The binder, a nanobody, covered a surface of helix, strand and adjoining loops on a bacterial iron-only hydrogenase system regulator. All binding results and structures described here were computed, not measured.

Target sequence: MATTIAVIGIIVEDMSSTPKLNAILHEHRTKIVGRMGLPYRQRGVHVISIVIDAPTEEISALTDRVSELPGVHAKTAYSNVVTDG

Starting binder sequence: QVQLQESGGGLVQAGSSLRLACAATGSVSGIYAMGWYRQAPGKQRGMVAIIEIGGKTYYADSVKGRFTISRDNAKNTVYLQMNSLKPEDTATYYCHAEKRTIEGYSQWFDAYWGQGTQVTVSS

Backbone model:
Amino acid sequence: MATTIAVIGIIVEDMSSTPKLNAILHEHRTKIVGRMGLPYRQRGVHVISIVIDAPTEEISALTDRVSELPGVHAKTAYSNVVTDG
Amino acid sequence: QVQLQESGGGLVQAGSSLRLACAATGSVSGIYAMGWYRQAPGKQRGMVAIIEIGGKTYYADSVKGRFTISRDNAKNTVYLQMNSLKPEDTATYYCHAEKRTIEGYSQWFDAYWGQGTQVTVSS
């Protein structure tokens, strides 16, 4: 199955969601190439950036699933890089 | 894999003080921040005070000047001294810890919560 490289930007406003967020991300850990986290305490949020290499449908589903958590907002930037999986 | 144990909550009159404590045990390597959040019924859990491993502190505006967070690094324990308590401080207070783990190119950011301790401030 073809895969693509994307970056998922996540803003966490409700820190009570972080255990579930991390559990969801761990389900996809073999597809996550890199991850960075930044606590931006002046604004009361945490920022997470994820580089993922997966089928587009899996990336989209992950983005949607993460965004369903209370106080968690995600946006995905897709690249033009396509791999054969 | 991090266990947080709170103590020190209770029922007090307005104007009183309380001191909360929270000890972290288990896989405590990599904890870079500890502190307290609180949640009243029907509200989102909100930050009260955070202390980072280097000693930098953060407070919610509603508690500045009244609450003081401190840390005993040797015991992985944080304390919250709560002075001049008001009825609006009534909430469940949750100990919070933030742990950072690095695996290759990934920084995993985990948050841990205690079971909560009730603080009730009567007028």
């Amino acid at each position: 199955m073809a895969t693509t490289i994307a970056v998922i930007g996540i803003i966490v406003e409700d820190m009570s969601s972080t255990p579930k967020l991390n559990a969801i991300l761990h389900e996809h850990r073999t597809k996550i190439v890199g991850r960075m986290g930044l606590p931006y305490r002046q604004r009361g949020v945490h920022v997470i950036s994820i580089v993922i290499d997966a089928p587009t449908e899996e990336i989209s589903a992950l983005t949607d699933r993460v965004s369903e958590l209370p106080g968690v907002h995600a946006k995905t930037a897709y690249s033009n890089v396509v791999t054969d999986g | 894999q991090v266990q947080l144990q709170e103590s020190g909550g209770g029922l007090v009159q307005a104007g009183s003080s309380l001191r909360l404590a929270c000890a972290a045990t288990g896989s405590v390597s990599g904890i870079y921040a500890m502190g307290w959040y609180r949640q009243a019924p029907g509200k989102q859990r909100g930050m009260v005070a955070i202390i980072e491993i280097g000693g930098k502190t953060y407070y919610a505006d509603s508690v500045k000047g009244r609450f003081t967070i401190s840390r005993d690094n040797a015991k992985n324990t944080v304390y919250l001294q709560m002075n001049s308590l008001k009825p609006e401080d009534t909430a469940t207070y949750y100990c919070h810890a933030e742990k950072r783990t690095i695996e290759g190119y990934s920084q995993w950011f985990d948050a841990y919560w205690g079971q909560g301790t009730q603080v009730t401030v009567s007028s």

Residues are numbered sequentially along each chain, without an antibody numbering scheme. At the start, the binder's framework lay against target residues E13 to P19, its CDR3 loop ran along the strand around target R35, and its CDR2 loop met target R41. Each step was made on the template, meaning the best design up to that point, and compared with it.

## Step 1: E52→V

Binder E52, in CDR2, formed a salt bridge with target R41. The modelled interface after E52→V was plausibly less stable, and the template was kept. The variant could not be placed reliably on the target, so its contacts were unknown. Valine has no charge to pair with arginine, which probably explained the decline.

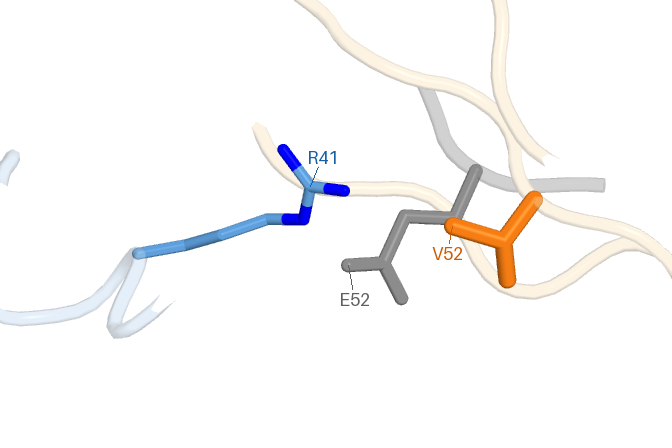
Binder E52→V near target R41, with the old side chain in gray, the new one in orange and the target in blue. Throughout, dashed lines are the polar contacts of just the one model drawn; the text follows the consensus of the predictions, so the two can differ.

## Step 2: E52→L

The same salt-bridging glutamate was replaced with leucine. For predicted binding, E52→L was detrimental and was dropped. Again, no dependable binding position emerged. Leucine reaches farther than valine but is also uncharged, so the two results suggested that a hydrophobic side chain could not substitute for the carboxylate.

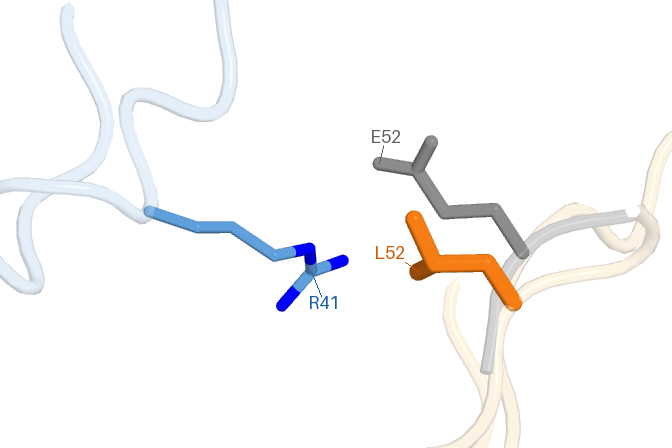
Binder E52→L near target R41.

## Step 3: Y32→F and Y105→R

Binder Y32, in CDR1, grazed target P39, R41 and H46, while binder Y105, in CDR3, grazed target V33, G34 and R35. Together, Y32→F and Y105→R did not appreciably move predicted binding, and the template stood. Binder F32 rested against target P39, and binder R105 remained as peripheral as the tyrosine. Both side chains had probably contributed little to begin with.

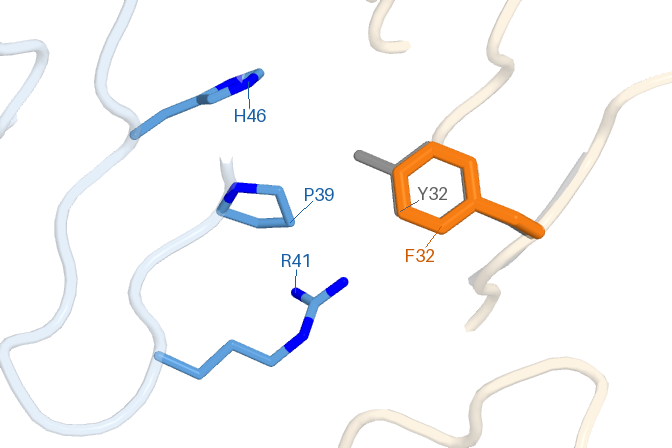
Binder Y32→F with target P39, R41 and H46.

## Step 4: Q107→L and F109→L

In CDR3, binder Q107 made a backbone-to-backbone hydrogen bond with target R35 and also bonded to the backbone of target G37. Binder F109 hydrogen-bonded through its backbone to target N22 and R35. The two replacements were expected to leave affinity about intact and were not adopted.

Binder L107 kept only the R35 bond. Binder L109 kept the N22 bond and lay against target G37 and P39, while binder S106 gained contact with target R35. New packing may have offset the lost bonds.

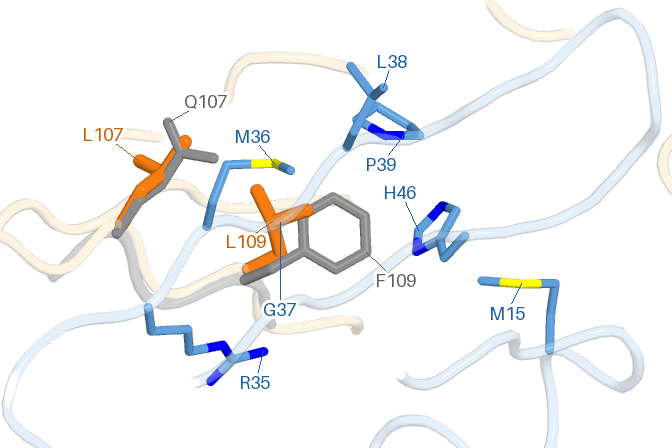
Binder Q107→L and F109→L with target residues including R35, G37 and P39.

## Step 5: S106→H and F109→W

Binder S106, in CDR3, hydrogen-bonded to the backbone of target R35, and binder F109 bonded to target N22 and R35. The variant roughly tied with the template on predicted affinity and did not displace it.

Binder H106 bonded to the backbone of target I32 and lay along I32 to G34. Binder W109 kept the N22 bond and touched target T18 and H46. Binder Y105 gained a backbone pairing with target R35, while binder W108 lost contact with target R29. The loop seemed to accommodate larger side chains by exchanging contacts.

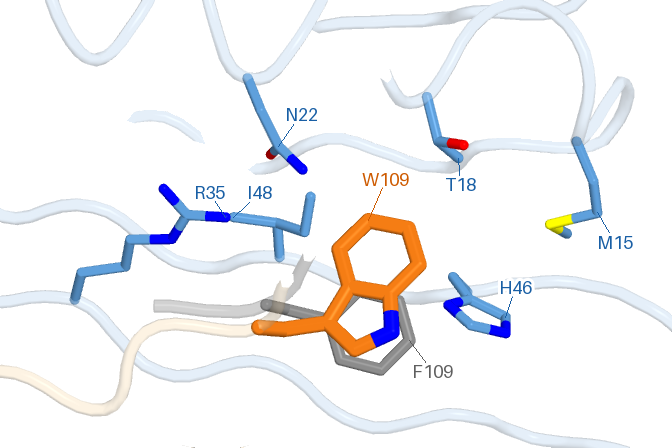
Binder F109→W with target residues including T18, N22 and H46.

## Step 6: Q107→E

This replacement put an acid in place of the binder glutamine that bonded to the backbones of target R35 and G37. The modelled interface was plausibly as stable as before, and the template was unchanged. Like leucine, binder E107 kept the R35 pairing and lost the G37 bond. The main chain therefore appeared to matter more here than the side chain.

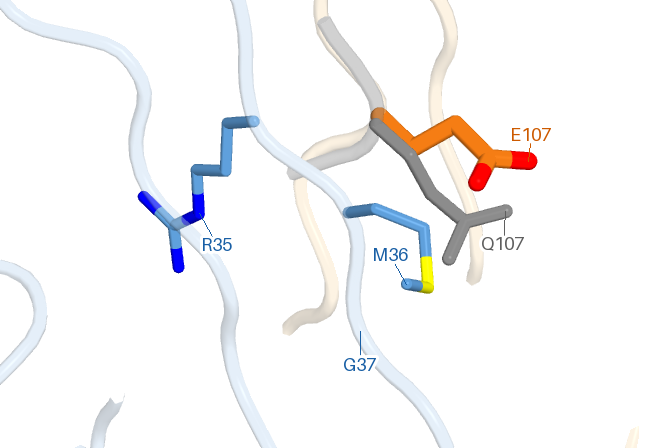
Binder Q107→E with target R35, M36 and G37.

## Step 7: G30→S

Binder G30, in CDR1, had no consistent contact with the target. G30→S was beneficial for predicted binding, and the variant became the template.

The serine also stayed clear of the target. Elsewhere, binder R45 gained backbone hydrogen bonds with target D14 and M15, binder Q107 gained a backbone pairing with target G37, and binder W108 lost contact with target R29. Serine is less flexible than glycine and may have steadied the loop, but no local contact explained the gain.

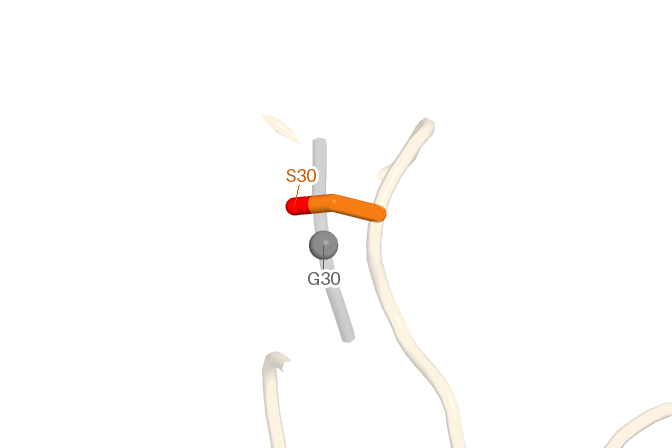
Binder G30→S, with no target residue close enough to be drawn.

## Step 8: A33→W

Binder A33, in CDR1, only brushed target R41. A33→W severely impaired predicted binding and was discarded. The complex could not be modelled with confidence. A bulky indole ring probably crowded the space where the arginine met the binder's acidic side chains.

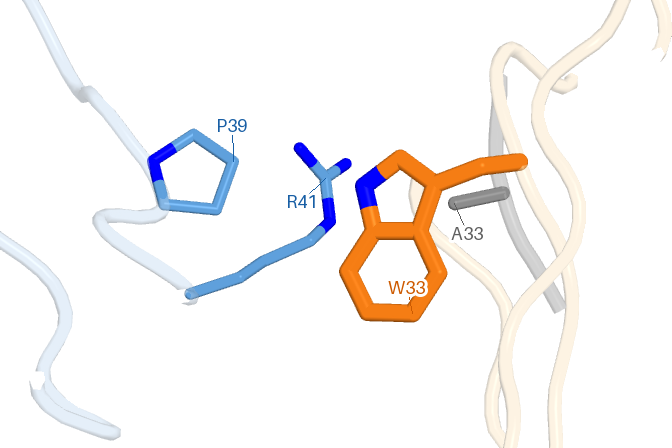
Binder A33→W with target P39 and R41.

## Step 9: I50→P and S106→Q

Binder I50, in CDR2, lay against target R41, and binder S106 touched target R35 and bonded to its backbone. The pair of replacements was expected to raise affinity, and both entered the template.

Binder P50 still contacted target R41. Binder Q106 reached the backbone of target I32 with a hydrogen bond and lay along G34 and R35. Binder M47 gained contact with target G44, binder Y105 and Q107 added bonds to the backbones of target R35 and G37, respectively, and binder W113 lost a bond to target T18. A closer fit along the strand may have helped, but neither replacement was tested alone.

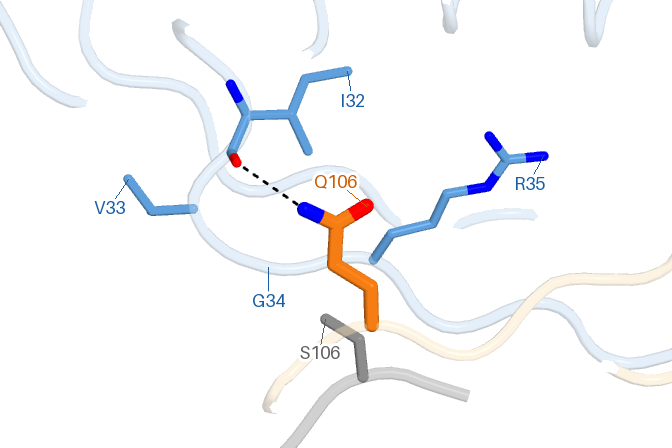
Binder S106→Q with target I32, V33, G34 and R35.

## Step 10: Y58→G and D110→E

Binder Y58, in CDR2, rested against target R41, and binder D110, in CDR3, hydrogen-bonded to target N22. The variant lost to the template on predicted affinity by a wide margin and was set aside. Its position on the target was uncertain. Glycine removed a ring from beside the arginine, and glutamate lengthened a hydrogen-bonding side chain; either could have been responsible.

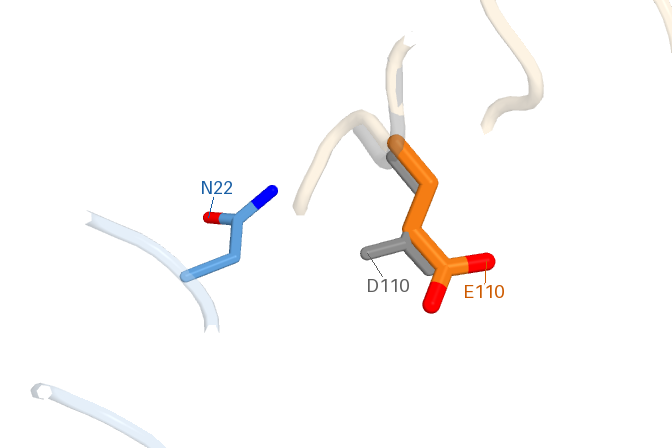
Binder D110→E near target N22.

## Step 11: A111→S

Binder A111, in CDR3, sat against target T18 on a helix. The modelled interface after A111→S was plausibly more stable, and the serine was carried forward. Binder S111 hydrogen-bonded to target T18. Adding a hydroxyl with little extra bulk probably suited this small, polar partner.

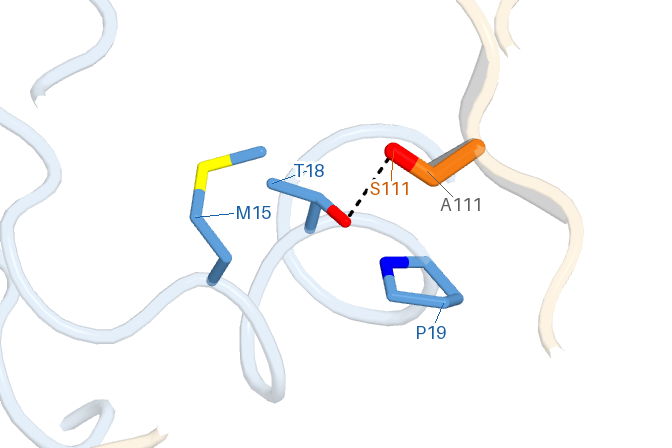
Binder A111→S with target M15, T18 and P19.

## Step 12: Y58→Q

The binder tyrosine that rested against target R41 was now replaced alone. Y58→Q was strongly detrimental to predicted binding, so the tyrosine stayed.

Binder Q58 only skimmed target R41 and Q42. Binder E98 gained contact with target P39, but framework contacts were lost between binder Y37 and target M15, and between binder Q44 and target E13 and D14. The aromatic ring probably supported the arginine and helped orient the whole binder, a reading also consistent with the glycine variant.

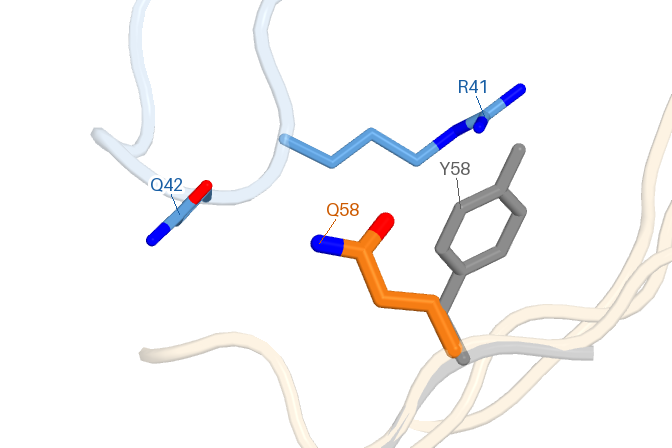
Binder Y58→Q with target R41 and Q42, the old binder laid onto the new pose.

## Step 13: Q106→W and F109→V

Binder Q106 bonded to the backbone of target I32 and touched G34 and R35. Binder F109 bonded through its backbone to target N22 and lay against G37 and P39. Together, these replacements greatly impaired predicted binding and were rejected.

Binder W106 touched target V33 and G34 without the hydrogen bond, and binder V109 retained only target P39. Binder Y105, Q107 and D110 lost bonds to target R35, G37 and N22, respectively. New contacts from binder R45, E98 and W113 did not compensate. CDR3 seemed to have loosened, though the effect could not be assigned to either replacement.

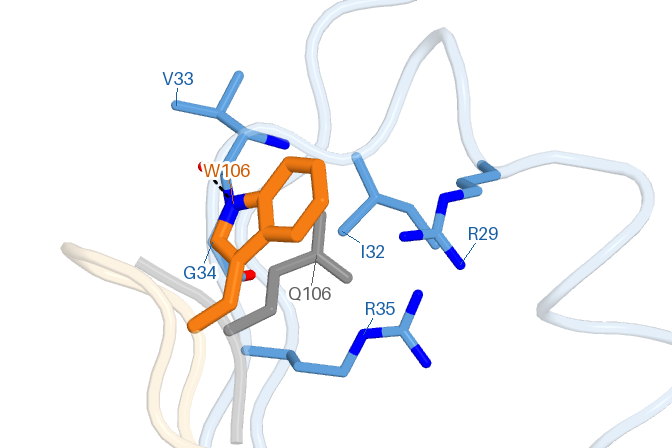
Binder Q106→W with target R29 and I32 to R35.

## Step 14: Y105→F and D110→Q

Binder Y105 paired with target R35 through the backbone, and binder D110 bonded to target N22. The two replacements were expected to lower affinity, and the template was retained. Binder F105 preserved the pairing, whereas binder Q110 was left with only a faint contact to target N22. That lost bond was the likelier cause, although position 110 was never changed alone.

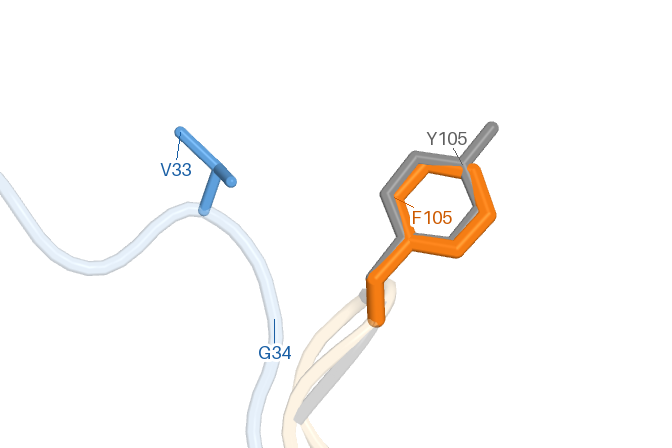
Binder Y105→F with target V33 and G34.

## Step 15: Y32→I

Binder Y32 made only marginal contact with target R41. The Y32→I variant was about level with the template on predicted affinity and was not taken forward. The isoleucine was similarly marginal, while binder Y58 gained contact with target Q42 and binder E98 with target P39. As with phenylalanine earlier, the result suggested a tolerant position at the edge of the interface.

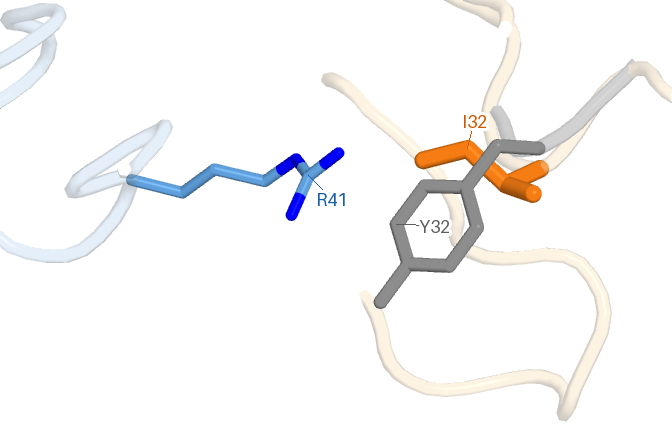
Binder Y32→I near target R41.

## Step 16: A33→E and Q106→S

Binder A33 brushed target R41, while binder Q106 bonded to the backbone of target I32 and touched G34 and R35. The modelled interface after both replacements was plausibly far less stable, and neither was kept.

Binder E33 formed a salt bridge with target R41, but binder E98 lost its own. Binder E52 stopped packing against the arginine, and binder M47 lost contact with target G44. Binder S106 returned to bonding with the backbone of target R35. The added acid may have competed for the arginine, although the simultaneous loss of glutamine left the cause unresolved.

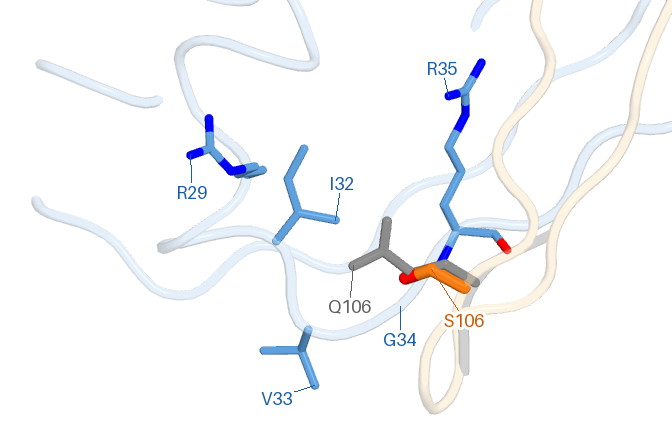
Binder Q106→S with target R29 and I32 to R35.

## The final design and the target's preferences

The best design came from step 11 and carried G30→S, I50→P, S106→Q and A111→S. Its predicted binding was far better than that of the starting binder, and its interface was modelled with confidence.

Final binder sequence: QVQLQESGGGLVQAGSSLRLACAATGSVSSIYAMGWYRQAPGKQRGMVAPIEIGGKTYYADSVKGRFTISRDNAKNTVYLQMNSLKPEDTATYYCHAEKRTIEGYQQWFDSYWGQGTQVTVSS

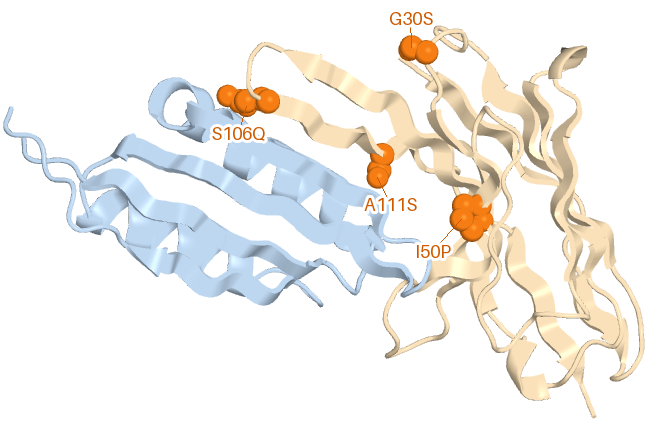
The final complex, with the target in pale blue, the binder in pale orange and the side chains that differ from the start as orange spheres.

Around target R41, the predictions favored acids at binder positions 52 and 98, an aromatic ring at 58 and a small residue at 33. Along the target strand, they favored backbone pairing from binder positions 105 and 107, with some freedom in those side chains. Glutamine at binder 106 was favored together with proline at 50.

At the target helix, short polar side chains were preferred: binder D110 for target N22 and binder S111 for target T18. Binder Y37, Q44, R45 and W113 covered the target between E13 and P19 but were never varied. Serine at binder 30 helped without touching the target.

The predictions argued against hydrophobic replacements at binder 52, loss of the ring at 58 and bulk at 33. Less certainly, because these were changed only in pairs, they disfavored an extra acid at 33, a longer side chain at 110, and tryptophan at 106 combined with valine at 109.